Engineer: Which surface does this antibody Fv cover on its target, the AlpA family phage regulatory protein from Bacillaceae? Numbering is sequential along each chain.

The target sequence is MEKVYLSQTDIGKMTEKVGWGDQRKIAVLRARNQFPKHDVRIGSTKGWKKETIDKWFKEVVEKDLQKREKNDL

The starting binder is VH: EVQLVESGGGLVQPGGSLRLSCAASGYTFTRYYINWVRQAPGKGLEWVGWINPRNGETTYAADFKRRFTFSLDTSKSTAYLQMNSLRAEDTAVYYCAKNNRPRKEAGNRFDVWGQGTLVTVSS VL: DIQMTQSPSSLSASVGDRVTITCSASQDISNALNWYQQKPGKAPKVLIYFALISESGVPSRFSGSGSGTDFTLTISSLQPEDFATYYCQQADSTPYTFGQGTKVEIK

The predicted pose of the binder on its target:
Amino acid sequence: MEKVYLSQTDIGKMTEKVGWGDQRKIAVLRARNQFPKHDVRIGSTKGWKKETIDKWFKEVVEKDLQKREKNDL
Amino acid sequence: EVQLVESGGGLVQPGGSLRLSCAASGYTFTRYYINWVRQAPGKGLEWVGWINPRNGETTYAADFKRRFTFSLDTSKSTAYLQMNSLRAEDTAVYYCAKNNRPRKEAGNRFDVWGQGTLVTVSS
Amino acid sequence: DIQMTQSPSSLSASVGDRVTITCSASQDISNALNWYQQKPGKAPKVLIYFALISESGVPSRFSGSGSGTDFTLTISSLQPEDFATYYCQQADSTPYTFGQGTKVEIK
Repeated sequence: MEKVYLSQTDIGKMTEKVGWGDQRKIAVLRARNQFPKHDVRIGSTKGWKKETIDKWFKEVVEKDLQKREKNDL
Repeated sequence: EVQLVESGGGLVQPGGSLRLSCAASGYTFTRYYINWVRQAPGKGLEWVGWINPRNGETTYAADFKRRFTFSLDTSKSTAYLQMNSLRAEDTAVYYCAKNNRPRKEAGNRFDVWGQGTLVTVSS
Repeated sequence: DIQMTQSPSSLSASVGDRVTITCSASQDISNALNWYQQKPGKAPKVLIYFALISESGVPSRFSGSGSGTDFTLTISSLQPEDFATYYCQQADSTPYTFGQGTKVEIK
């Protein structure tokens, strides 16, 4: 079966669209060891499975957005 | 339990008017946009528009802007769809649905839907 | 307005089959694409949001892929309860628009 992997740039486009942050915020989390480990690597390029990002997005991005939106009002 | 319940559908003659209700419960009504979506028999889904229950701001799809009006009664946690000058092509099941987030950023989804109410426009 | 074109309009499949449904947007919508399932006489329910993310409680056999203009919903092993109509919906900008639907029927 063919699997699709997401790059850091792909993930950053997603998070920017929902108003969370861009790929630079992801780079900071990676530098702090606060982002999921990549699932594949081709040279210096890293990729994440859809399942890995699905879990992280729900646990980190959506929860952070929920906190911000409660505090907004 | 978060719940939306539509009512007010029925049979109406062409040129007539009808007001649909969407009663919300189980969440803070004023935090989330309420959408209206319709589905003609055997056809697909069509977004009619939305209303922001916090401030009453509305957006309508172009085809409905002249004949359909959204309103609210926040004391009853209820949104309304007033339909005027009804035509046969307005025959559909009408749903209300809420956005999953308070803000209107892209990527919202309709996470809770009502059961729908049938409007039939026929002579 | 963003036009959503869904393909196929209907398909017949057997339990256990892999099913693929496609959706194309008339302009770039990034990942702002939702997939809904609707059974006869029922309201739609969201399966996949933001092109990729599974709604809570949705079986893992449902997956979404794509970004920009071309999107795919895949059911890896069709089950009896999956016979329904599926809609894509762009969530990029108002007016929100749906694909025309794909009816998945028993072969």

Analyst: It covers a mostly helical surface, where a hydrophobic patch bordered by lysines adjoins a C-terminal stretch rich in acidic residues. All structures and outcomes here are model predictions, not experimental findings.

Light F50 rests against target M14, K17, V18 and F57, and light Y49 hydrogen bonds to target E62. Salt bridges join light D92 to target K17, heavy R101 to target E69, and heavy R103 to target D72.

Engineer: What does heavy K104->R do in CDR-H3?

Analyst: Predicted affinity is lower. The lysine has no stable target contact and the variant has no reliable pose, so contacts do not explain the drop. The starting design remains the current lead.

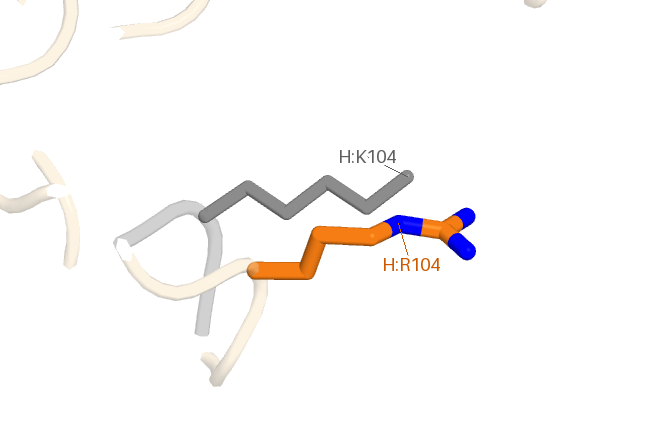
Heavy K104->R is shown with the old side chain gray and the new one orange; target residues, blue in close-ups, are too distant to appear here. The close-ups each come from a single predicted structure, whose polar contacts are dashed; a bond that most other predictions lack is treated as absent in the text.

Engineer: And light L52->M, in CDR-L2?

Analyst: Predicted affinity is higher, making this the current lead. Leucine touches target L6 and K50, whereas methionine, in a shifted pose, lies against target D54, F57 and K58. Its flexible chain may fit that patch better. Other contacts change too: heavy Y32 reaches target L73 and heavy N100 hydrogen bonds to target E69, while heavy R31 and R101 lose hydrogen bonds to the target backbone.

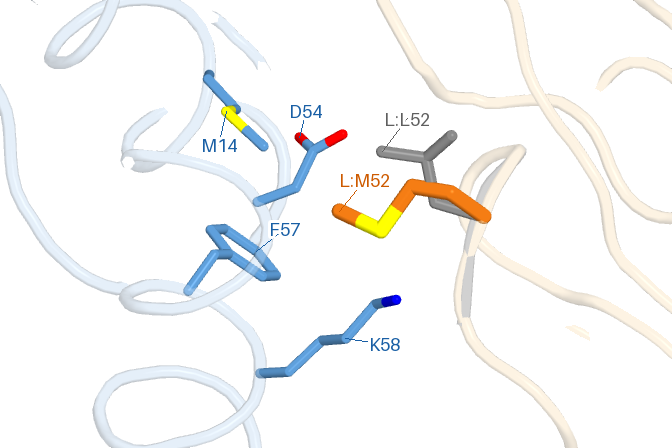
Light L52->M appears with target M14, D54, F57 and K58, the old binder overlaid on the new pose.

Engineer: What about heavy K104->R on this background?

Analyst: Predicted affinity is essentially unchanged. Neither side chain holds on to the target, and the edit is not kept.

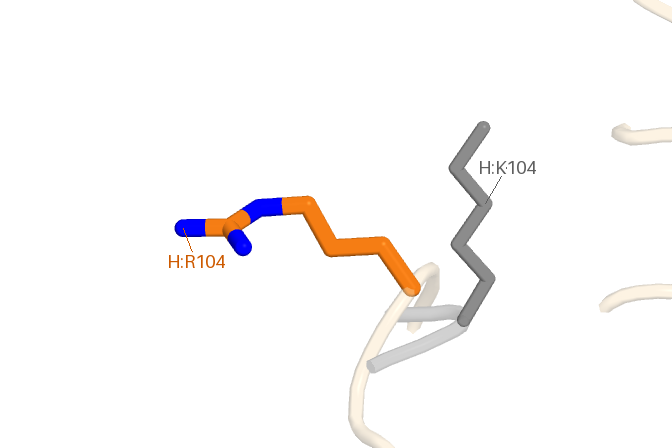
Heavy K104->R is shown with no target residue in range.

Engineer: How does heavy R31->E / light M52->P / light D92->Y fare?

Analyst: It has much lower predicted affinity and no dependable pose. The edits remove salt bridges from heavy R31 to target D72 and from light D92 to target K17, along with the methionine's packing. Glutamate may repel target D72 and proline may distort CDR-L2, but their effects cannot be separated.

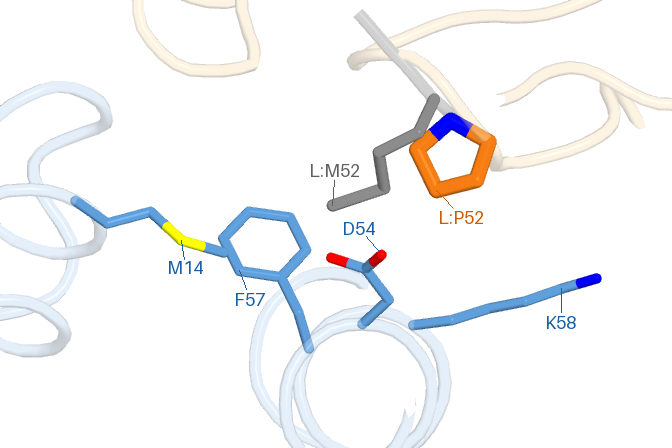
Light M52->P is shown beside target M14, D54, F57 and K58.

Engineer: What happens with heavy R109->L / light Y49->E?

Analyst: Predicted affinity is far lower, and the binder's placement is uncertain. Heavy R109 has no regular target partner, but light Y49, a framework residue, hydrogen bonds to target E62 and Q66. A carboxylate beside target E62 plausibly causes repulsion, though that edit is not isolated.

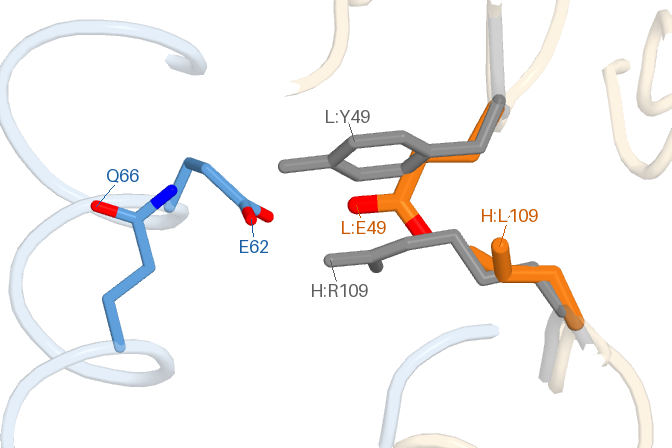
Light Y49->E / heavy R109->L is overlaid on the earlier pose, with target E62 and Q66.

Engineer: And heavy N52->Y / heavy A106->L / light S30->D?

Analyst: This gives much lower predicted affinity, with no trustworthy pose. In the current lead, heavy N52 makes no lasting contact, heavy A106 grazes target K17 and V18, and light S30 sits against target K17. Leucine might crowd that spot, and any attraction between aspartate and the lysine fails to rescue the combination.

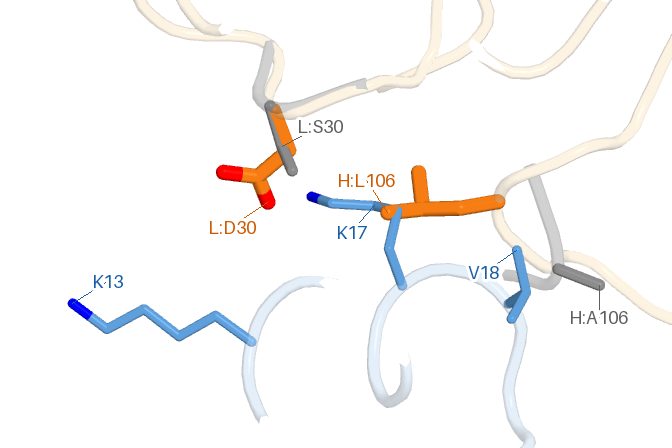
Heavy A106->L / light S30->D is overlaid on the earlier pose, with target K13, K17 and V18.

Engineer: What about heavy R31->K, in CDR-H1?

Analyst: Predicted affinity stays about level, so the current lead stands. Arginine lies against target D72 and forms a salt bridge, while lysine only brushes it. Keeping a positive charge nearby may be enough.

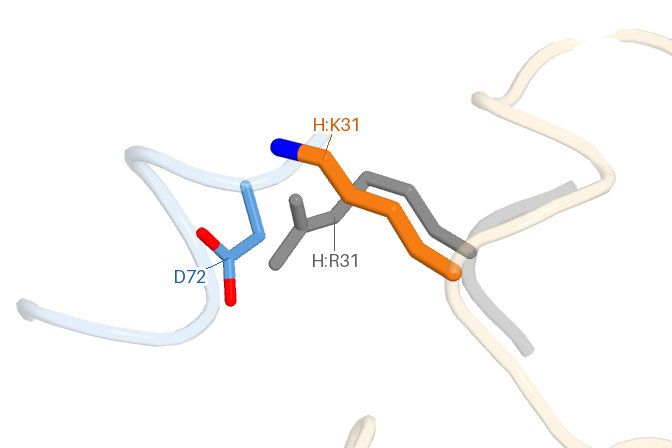
Heavy R31->K is shown with target D72.

Engineer: How does heavy R101->F do, in CDR-H3?

Analyst: Predicted affinity comes out lower. Arginine forms salt bridges with target E62 and E69; phenylalanine instead leans on target E62 and L65. The pose moves, and heavy R31, Y32 and N100 trade contacts near the target's end for hydrogen bonds to target Q66. Aromatic packing seems a poor substitute for charge pairing here.

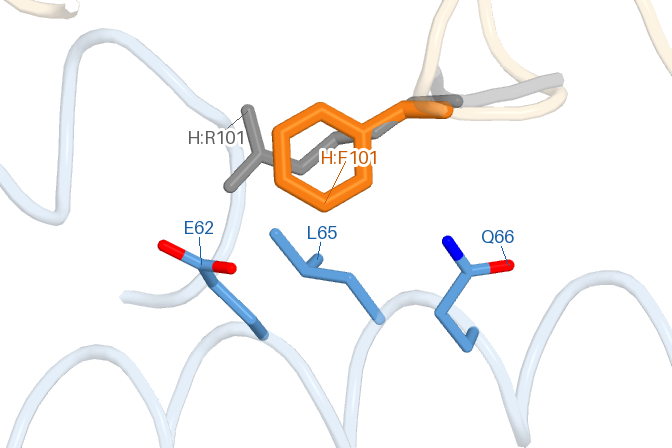
Heavy R101->F appears with target E62, L65 and Q66, the old binder overlaid on the new pose.

Engineer: And heavy R31->L / light F50->Y?

Analyst: The pair has lower predicted affinity. Heavy L31 touches target L73 but gives up the salt bridge to target D72. Light Y50 keeps target V18 and F57 while losing M14 and K17, perhaps because its hydroxyl suits the hydrophobic patch poorly. Heavy R101 also loses its bridge to target E62. Either edit could be responsible.

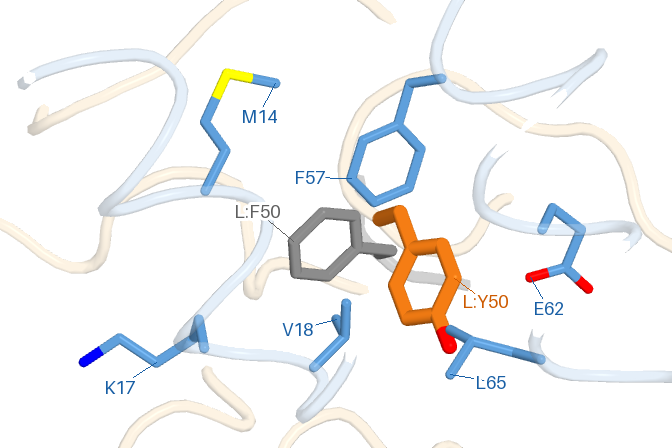
Light F50->Y is shown among target M14, K17, V18, F57, E62 and L65.

Engineer: What comes of heavy N99->P / K104->R / R109->M, all in CDR-H3?

Analyst: Predicted affinity is higher, and all three join light M52 in the current lead. None of the replaced residues has a stable target contact. Heavy R104 now hydrogen bonds to the backbone of target E16 and K17 and rests on G19; arginine suits the carbonyls exposed at a helix end. Heavy P99 and M109 stay off the target. Since the arginine alone brings no gain, they may help position it.

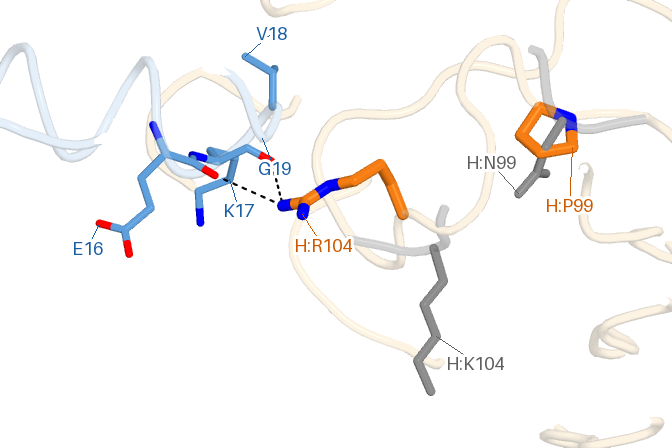
Heavy K104->R / N99->P is shown with target E16, K17, V18 and G19.

Engineer: What about heavy I34->M / E105->K?

Analyst: Predicted affinity is much higher, and both edits carry forward into the current lead. Neither position, in CDR-H1 and CDR-H3 respectively, engages the target consistently before or after. Elsewhere, heavy V2 now touches target L73, and heavy T28 hydrogen bonds to that residue's backbone. Methionine might adjust CDR-H1 from within, and the charge reversal might suit the target's acidic stretch, but neither edit can be credited alone.

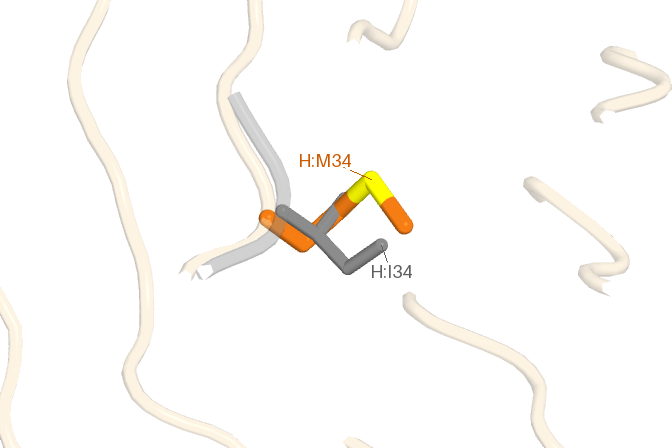
Heavy I34->M is shown with no target residue close enough to draw.

Engineer: And heavy Y27->L / heavy R101->H / light M52->L?

Analyst: Far lower predicted affinity results, without a reliable pose. Heavy Y27 contacts target L73, heavy R101 bridges target E62 and E69, and light M52 covers target D54, F57 and K58, so several anchors change together. Histidine, shorter and mostly neutral, probably cannot reproduce those salt bridges.

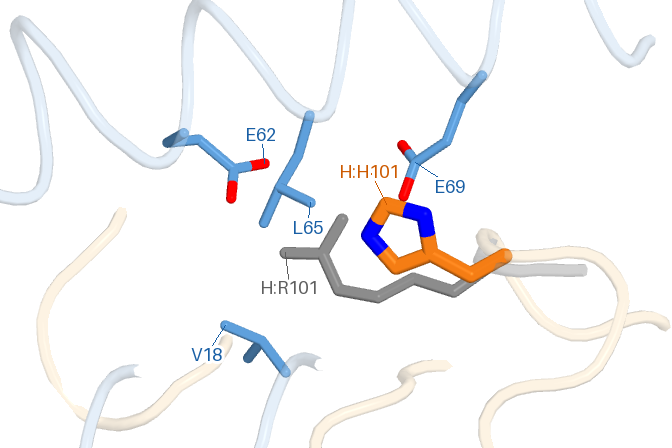
Heavy R101->H is overlaid on the earlier pose, with target V18, E62, L65 and E69.

Engineer: How does heavy A106->P fare, in CDR-H3?

Analyst: Predicted affinity is much lower. Proline presses against target K17, which alanine only skims, yet heavy V2, Y27 and T28 all lose their hold on target L73. A stiffer loop may tilt the binder, gaining a local contact at the expense of distant ones.

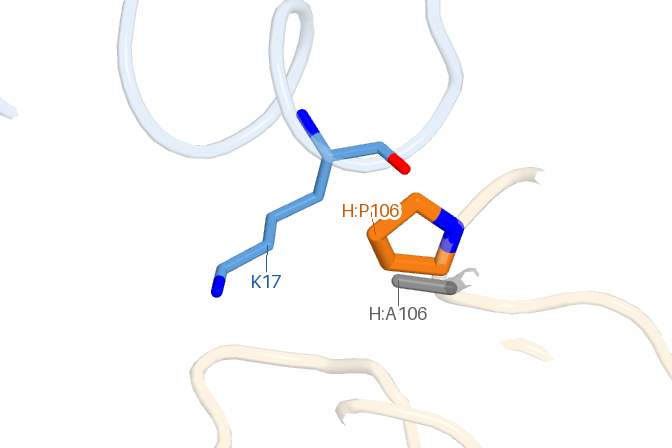
Heavy A106->P is shown beside target K17.

Engineer: What does heavy Y32->S do, in CDR-H1?

Analyst: It leaves predicted affinity far lower. Tyrosine lies against target L73, while serine finds no steady partner, and heavy V2, Y27 and T28 lose that leucine too. New contacts from heavy R104 to target E62, L65 and E69 do not compensate. The ring probably helps cradle the target's terminal residue.

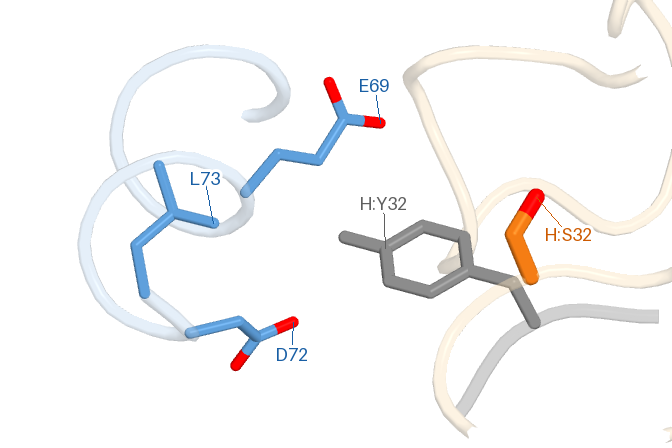
Heavy Y32->S is shown with target E69, D72 and L73.

Engineer: And heavy Y32->R / N100->D?

Analyst: Predicted affinity is again much lower. Heavy R32 exchanges packing on target L73 for a salt bridge to target D72. Heavy D100, like the asparagine, hardly reaches target E69, but brings a like charge near it. Heavy V2 and T28 lose target L73, and heavy R104 loses its hydrogen bond to target K17. The new bridge apparently cannot repay these costs.

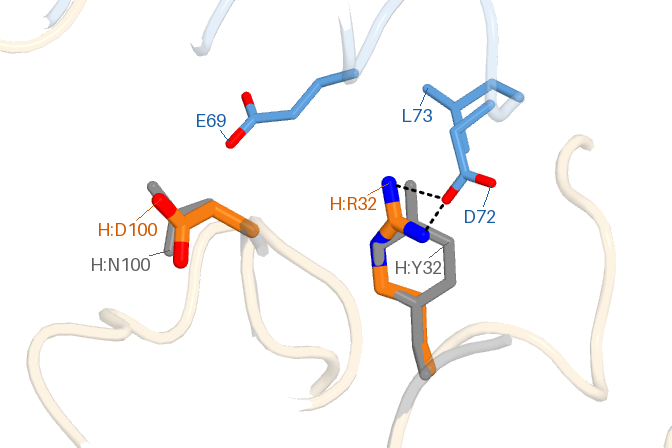
Heavy Y32->R / N100->D is shown with target E69, D72 and L73.

Engineer: What about heavy R101->Y?

Analyst: This variant has far lower predicted affinity and no convincing pose. Tyrosine cannot form arginine's salt bridges to target E62 and E69. Together with the phenylalanine and histidine variants, this suggests the position needs a positive charge.

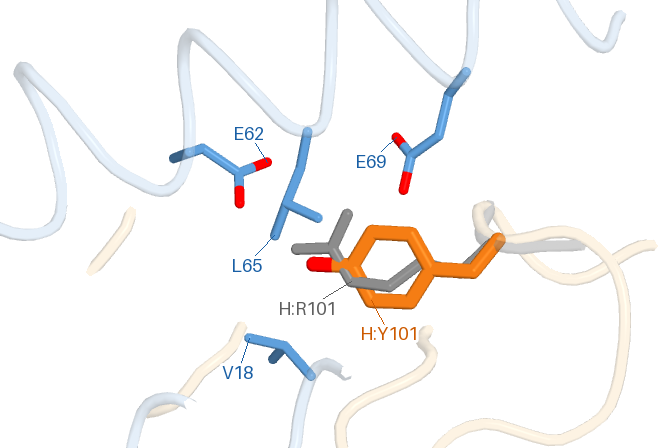
Heavy R101->Y is overlaid on the earlier pose, with target V18, E62, L65 and E69.

Engineer: Which design is best overall?

Analyst: The one carrying light L52->M and heavy I34->M / N99->P / K104->R / E105->K / R109->M. Its predicted affinity is much higher than the starting design's, and its interface is modelled with confidence.

Its sequence is VH: EVQLVESGGGLVQPGGSLRLSCAASGYTFTRYYMNWVRQAPGKGLEWVGWINPRNGETTYAADFKRRFTFSLDTSKSTAYLQMNSLRAEDTAVYYCAKPNRPRRKAGNMFDVWGQGTLVTVSS VL: DIQMTQSPSSLSASVGDRVTITCSASQDISNALNWYQQKPGKAPKVLIYFAMISESGVPSRFSGSGSGTDFTLTISSLQPEDFATYYCQQADSTPYTFGQGTKVEIK

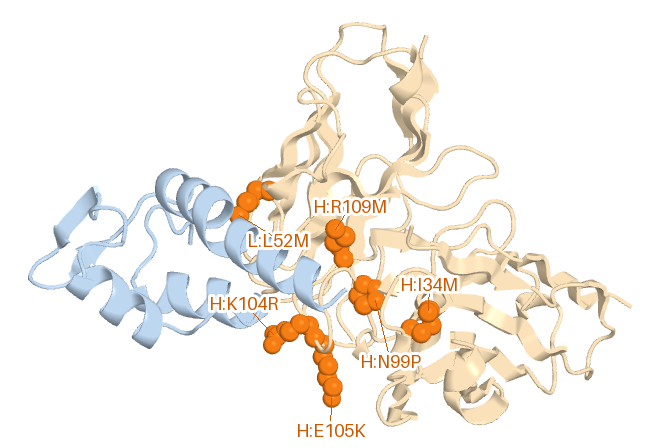
The final complex shows the target in pale blue and the binder in pale orange, with side chains that differ from the start as orange spheres.

Engineer: What does this target want from a binder?

Analyst: The predictions favor hydrophobic side chains around target F57, supplied by light F50 and M52, and a long positive side chain, heavy R101, between target E62 and E69. Light Y49 adds hydrogen bonds to target E62 and Q66, and acidic light D92 pairs with target K17.

They also favor enclosing target L73 with heavy V2, T28 and the aromatic Y27 and Y32. Heavy position 31 accepts arginine or lysine near target D72. Heavy R104 reaches the backbone of target E16 and K17 only once its accompanying loop edits are present, and heavy M34 and K105 are favored as a pair.

The predictions argue against aromatic replacements for heavy R101, proline at heavy 106 and removing the ring of heavy Y32. Less certainly, since the evidence comes from combined edits, they disfavor acidic side chains facing target E62, E69 or D72.